The target is lysozyme from Prevotella pallens, possibly a single domain of the protein.

Target sequence: MKNLLKTILCQRNNGITKQEANDLFISDLSVTEEGLRRRVKVPLFQCEFDALVSLLYNAGVDLKAPNLFTHLKNKEYQAAAEEFKDIINRGTASEKGLRNRRLKEVDIFNNSNYINN

Starting minibinder: MDIFDIFAALGGSGSKKKASKIIQDAFKKALKSDKKAKKSNKLFSKRKPVPKKRKPSELGRLQILYLILQD

Co-folded model of the target and the binder:
Amino acid sequence: MKNLLKTILCQRNNGITKQEANDLFISDLSVTEEGLRRRVKVPLFQCEFDALVSLLYNAGVDLKAPNLFTHLKNKEYQAAAEEFKDIINRGTASEKGLRNRRLKEVDIFNNSNYINN
Amino acid sequence: MDIFDIFAALGGSGSKKKASKIIQDAFKKALKSDKKAKKSNKLFSKRKPVPKKRKPSELGRLQILYLILQD
Repeated sequence: MKNLLKTILCQRNNGITKQEANDLFISDLSVTEEGLRRRVKVPLFQCEFDALVSLLYNAGVDLKAPNLFTHLKNKEYQAAAEEFKDIINRGTASEKGLRNRRLKEVDIFNNSNYINN
Repeated sequence: MDIFDIFAALGGSGSKKKASKIIQDAFKKALKSDKKAKKSNKLFSKRKPVPKKRKPSELGRLQILYLILQD
């Protein structure tokens, strides 16, 4: 995340095109997409896939959330969505912000409602 | 969506506000398109396997960029 921002800002000063900036972002996301493909074998709606990519991009491709991935394996999509709410770094300074972020991701997963502004 | 303009706006003081406006404008445009299709897609759509080349939608990419600004 921060490495992508630094890379694009540095490349902007060197005359990077709009297409090249978009390609760098897509390339950065591909790491998360590949990890998700390895861990989730069940069918997904696009909004469910988008929400999972957002979660893993933020929390790390190696996220340890055994209940979430077990629910996905069993096609228990509603239960999987509820597990997002526990991935908030409880007890840290980040908890409040992550709780809000997970709720937005759950709304994408369950209802295909992107950005509630 | 022009991600270059978003990251270019992040390059100075106050740049997060400018980047947020660009993202919100892109969302409004993409959301109008998504709302027109969403009910019929939900009724007749089905879940699909996660293939090797599946990519996030434009709305999904915009959501990720928006969340980066919240950090």

All structures and effects on binding described here are computed, not measured.

## Variant 1

After F27M/P56T/D71Q, the predicted affinity is higher. Binder P56 lies against target E33, F49 and V53; threonine instead hydrogen-bonds to E33 and touches D50. M27 keeps the phenylalanine's contacts with target Y114 and I115, while Q71 gives up a salt bridge to target R101. The E33 bonds may explain the gain, but no substitution is tested alone. This variant becomes the template.

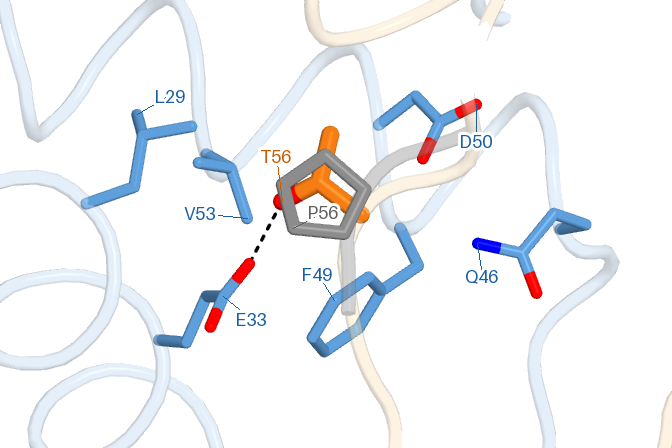
P56T near target E33, F49 and D50, with the old side chain gray, the new one orange and target residues blue. In every panel, a dashed line is a polar contact in that particular model; the description keeps to bonds found in a majority of the models.

## Variant 2

Provided F7M/K55N is present, the binder's predicted grip stays about the same. In the binder's first helix, methionine covers target L5, I8 and L9 as phenylalanine does. Loop position 55 bonds to target Q46 through its backbone, which asparagine can do as well as lysine. The template is unchanged.

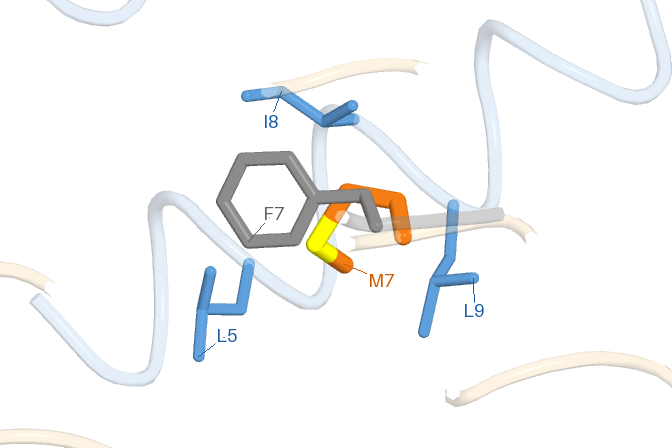
F7M beside target L5, I8 and L9.

## Variant 3

With F7M/G60R applied, binding is expected to be maintained. Binder G60, in the third helix, hardly reaches the target, whereas arginine forms a salt bridge with target E105 and a hydrogen bond with S54. It also approaches the positive target R101, and nearby packing is lost, which may cancel the benefit. Neither substitution is kept.

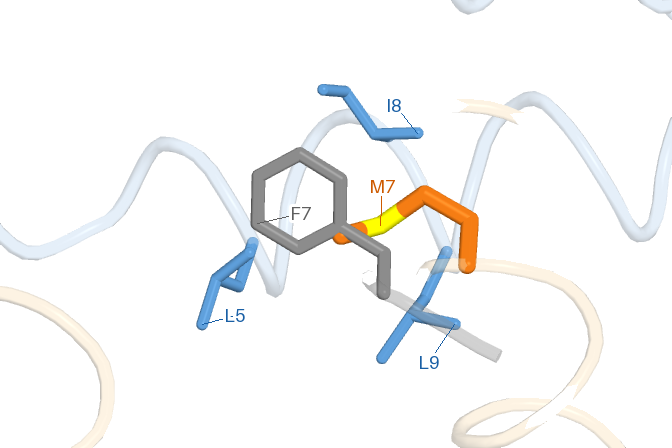
F7M with target L5, I8 and L9.

## Variant 4

After F7M/T56K/Y66L, the modelled affinity is lower. Binder K56 loses the threonine's bonds to target E33, and its loop neighbors lose backbone bonds to target R37, Q46 and D50. L66 drops the tyrosine's contact with target N117. Since F7M is tolerated in earlier variants, the other substitutions are the likelier causes. The template stays.

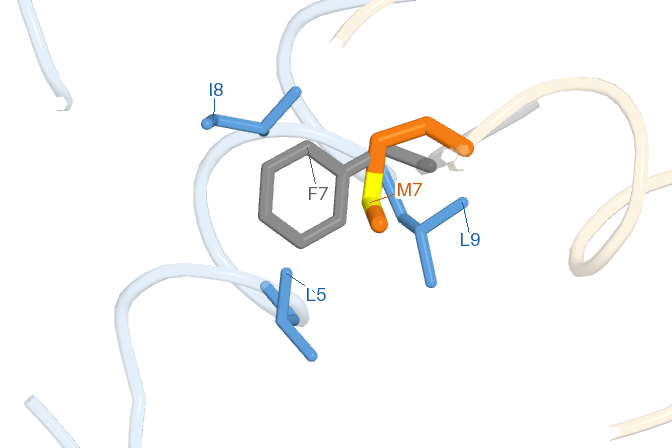
Target L5, I8 and L9 around F7M.

## Variant 5

Provided F4Y/K48L/K55L is present, predicted binding holds roughly steady. Tyrosine remains against target I16 and K18, trading R12 and T17 for A21. Both binder leucines preserve the lysines' backbone bonds, to target L44 and Q46 respectively, suggesting that these side chains matter little. Nothing is carried forward.

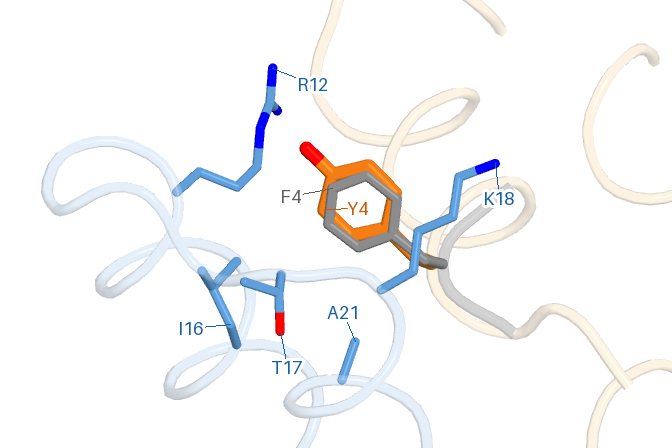
F4Y among target R12, I16, T17, K18 and A21.

## Variant 6

With A8W/L67Y applied, the model shows binding essentially maintained. Tryptophan rests on target R12 and T17, where alanine makes little contact, and tyrosine extends the leucine's contact with target R101 to K104. Binder L31 meanwhile loses target I115. The extra bulk brings no net benefit, and the template stays.

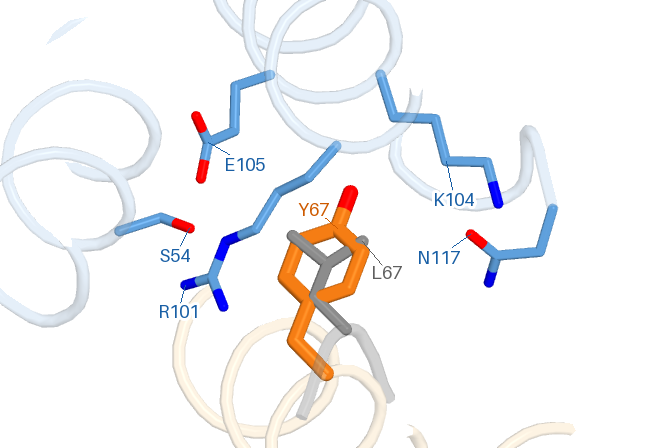
L67Y near target R101, K104 and E105.

## Variant 7

After L31V/K46E, the computed affinity is about the same. The smaller valine, in the binder's second helix, still reaches target I115. Binder position 46 only grazes target F45 with either charge, which probably explains why reversal is tolerated. Neither substitution is adopted.

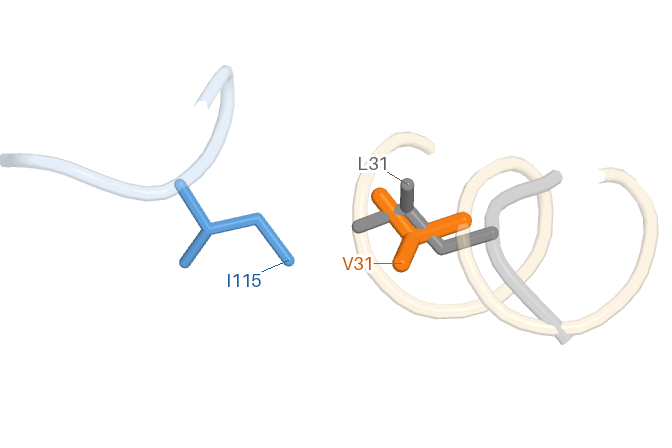
L31V next to target I115.

## Variant 8

Provided R47K/Q63M/L67R is present, the binder's hold is predicted to change little. Lysine retains the arginine's salt bridge to target E48 and its packing on P43, F45 and Y77. Methionine keeps target I108 and adds S54. Binder R67 gains a hydrogen bond to target N116 but sits close to the like-charged K104, possibly an even trade. The template is retained.

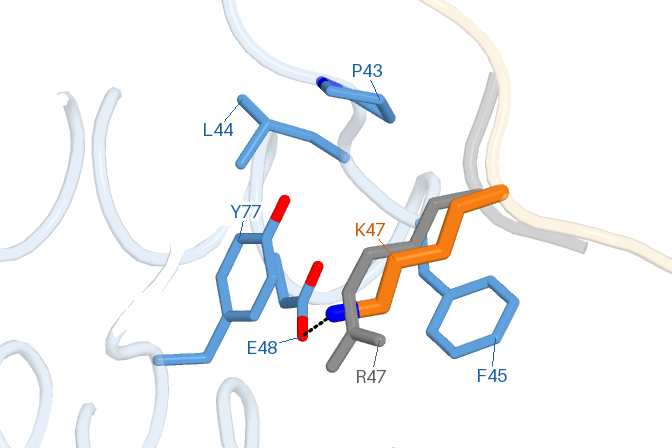
R47K among target P43, L44, F45, E48 and Y77.

## Variant 9

With I68D applied, predicted binding is enhanced. Isoleucine, near the end of the binder's third helix, touches target L5; aspartate instead forms a salt bridge with target R101. This single substitution accounts for the gain, plausibly by giving R101 the acidic partner it has lacked since D71Q. It joins the template.

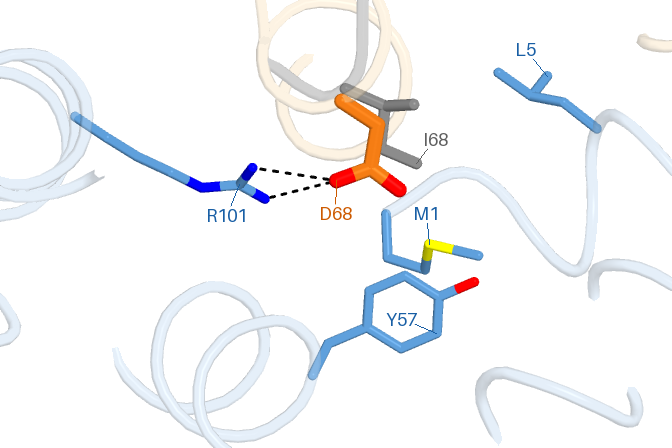
I68D with target L5, Y57 and R101.

## Variant 10

After G60Y/Y66T, the predicted affinity is far lower. The model cannot place the binder reliably, so the new contacts are unknown. In the template, G60 lies near target D50 and Y114, and Y66 touches target N117. Arginine fits at 60, so size alone is a poor explanation; a rigid ring may fit badly, or losing Y66 may matter, as it might in variant 4. Both substitutions are dropped.

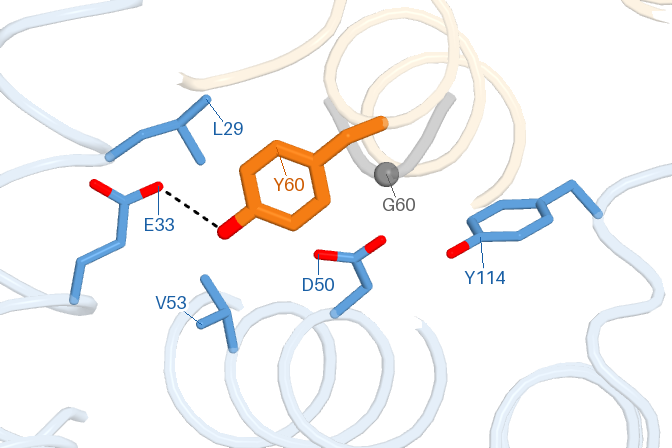
G60Y near target E33, D50, V53 and Y114.

## Variant 11

Provided L31F/R61Y is present, the modelled hold loosens sharply. No dependable bound arrangement emerges. The template's L31 touches target I115, and its R61 lies across target F25 and L29. Either new ring could disturb that fit, but their effects cannot be separated. The template stays.

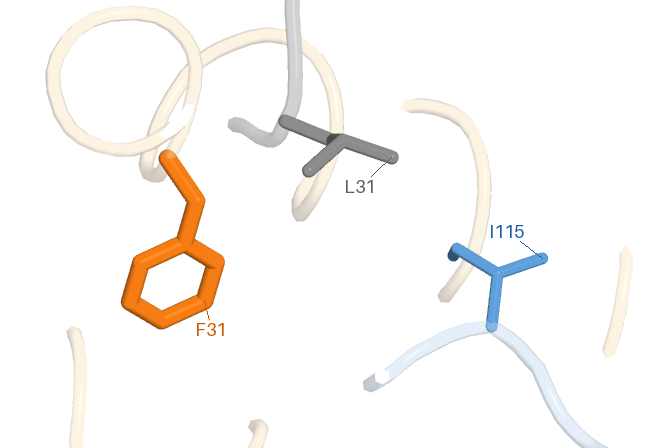
L31F beside target I115, with the variant overlaid on the earlier design's pose.

## Variant 12

With F4E/R61K applied, binding is expected to be greatly reduced. The binder's position is again uncertain. Glutamate replaces a ring resting on target T17 and K18, while lysine keeps the charge at 61 but lacks arginine's flat guanidinium group. This variant and the previous one both remove binder R61, which suggests it matters without clearing F4E. Neither substitution is kept.

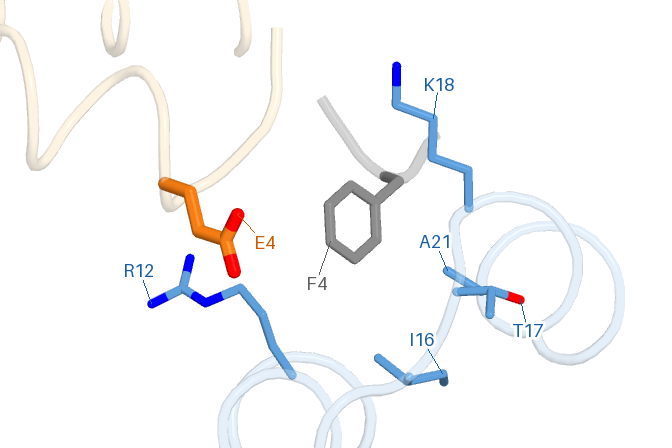
F4E near target I16, T17 and K18, with the variant superimposed on the earlier design's pose.

## Variant 13

After K48E/K53R, the predicted affinity is essentially unchanged. The backbone bond between binder position 48 and target L44 survives charge reversal, just as it survives leucine. Binder position 53 only brushes target R37 with either side chain. The template is unchanged.

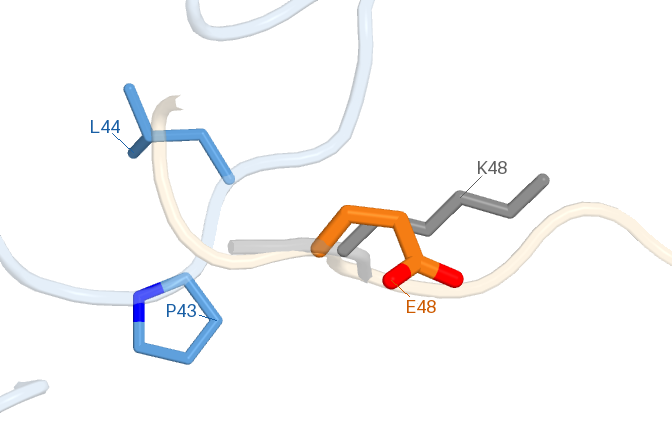
K48E beside target P43 and L44.

## Variant 14

Provided G11L/A19R is present, the binder's hold is predicted to tighten. Leucine packs against target R12 and K18, where glycine offers almost nothing. Arginine reaches target L9, which alanine does not, although it comes near the positive R12. Binder F4 and F7 also pick up target N22. Broader packing probably explains the gain, though neither substitution is isolated. Both enter the template.

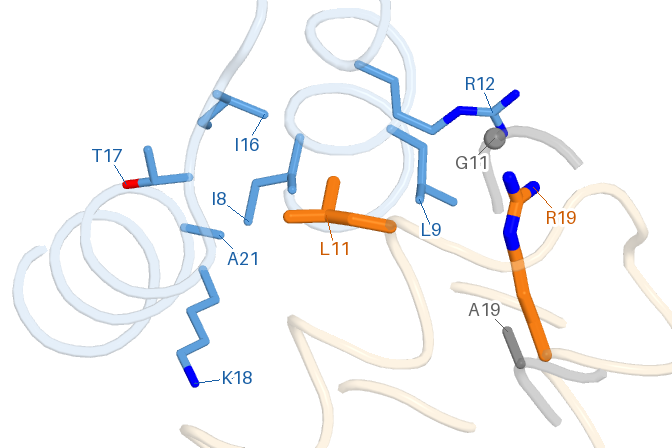
G11L/A19R near target L9, R12 and K18, with the old binder laid onto the new pose.

## Variant 15

With K52L/T56S applied, computed binding is about maintained. Leucine keeps the backbone bond from binder position 52 to target R37. Serine preserves the threonine's bonds to target E33 while losing contact with D50, suggesting that the hydroxyl matters more than the methyl. The template stays.

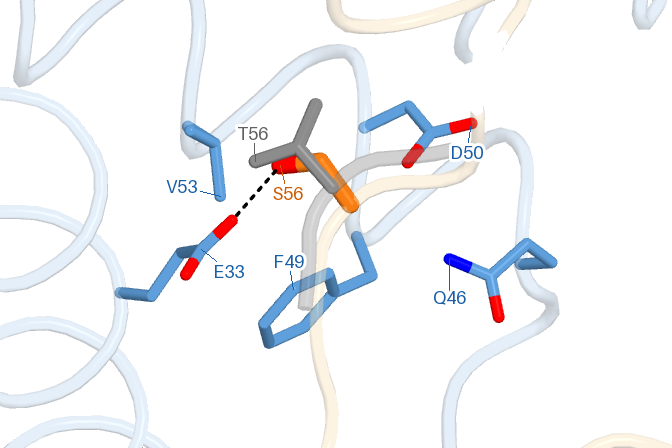
T56S near target E33, F49 and D50.

## Variant 16

After F4A/R54T, the modelled affinity is higher. Alanine still touches target K18 and N22, losing Q19, and neighboring binder D5 gains a salt bridge to K18. Threonine keeps the backbone bond to target R37 and the packing on F49, but loses the arginine's bond to the L44 backbone. Removing the ring may let the first helix settle closer, though the contacts do not show which substitution helps. Both are carried forward.

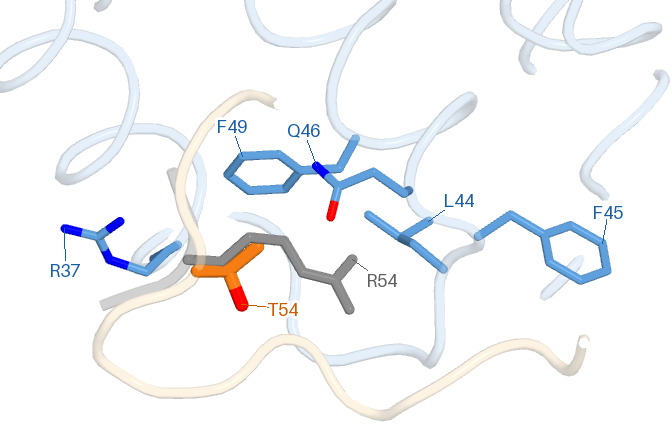
R54T with target R37, L44 and F49.

## The resulting design

The best design combines F4A/G11L/A19R/F27M/R54T/P56T/I68D/D71Q. It has a confidently modelled interface and is predicted to bind far better than the starting minibinder.

Final sequence: MDIADIFAALLGSGSKKKRSKIIQDAMKKALKSDKKAKKSNKLFSKRKPVPKKTKTSELGRLQILYLDLQQ

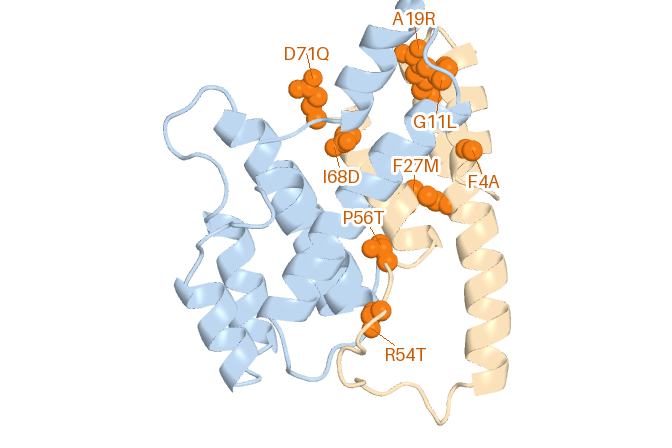
The final complex, with the target pale blue, the binder pale orange and side chains that differ from the start as orange spheres.

## What the target favors

The predictions favor nonpolar cover on two patches. Binder I3, F7, I64 and L65 gather on target F25, while M27, L31 and L59 cover target Y114 and I115. Methionine is tolerated at 7 and valine at 31. In the first helix, leucine at 11, introduced with arginine at 19, extends the packing, and position 4 needs no ring.

Along the binder's loop, positions 48, 52, 54 and 55 bond through their backbones to target L44, R37 and Q46, and accept different side chains. Elsewhere the predictions favor a positive residue at 47 for target E48, a small hydroxyl residue at 56 for E33, and aspartate at 68 for R101, the only gain isolated to one substitution. Binder D5 pairs with target K18, and S57 with D50.

The predictions argue for keeping binder R61 and Y66, and for caution with K56, Y60, F31 and E4, although each of these warnings comes from combined substitutions. Adding arginine at 60 or 67, close to target R101 and K104, brings no predicted advantage.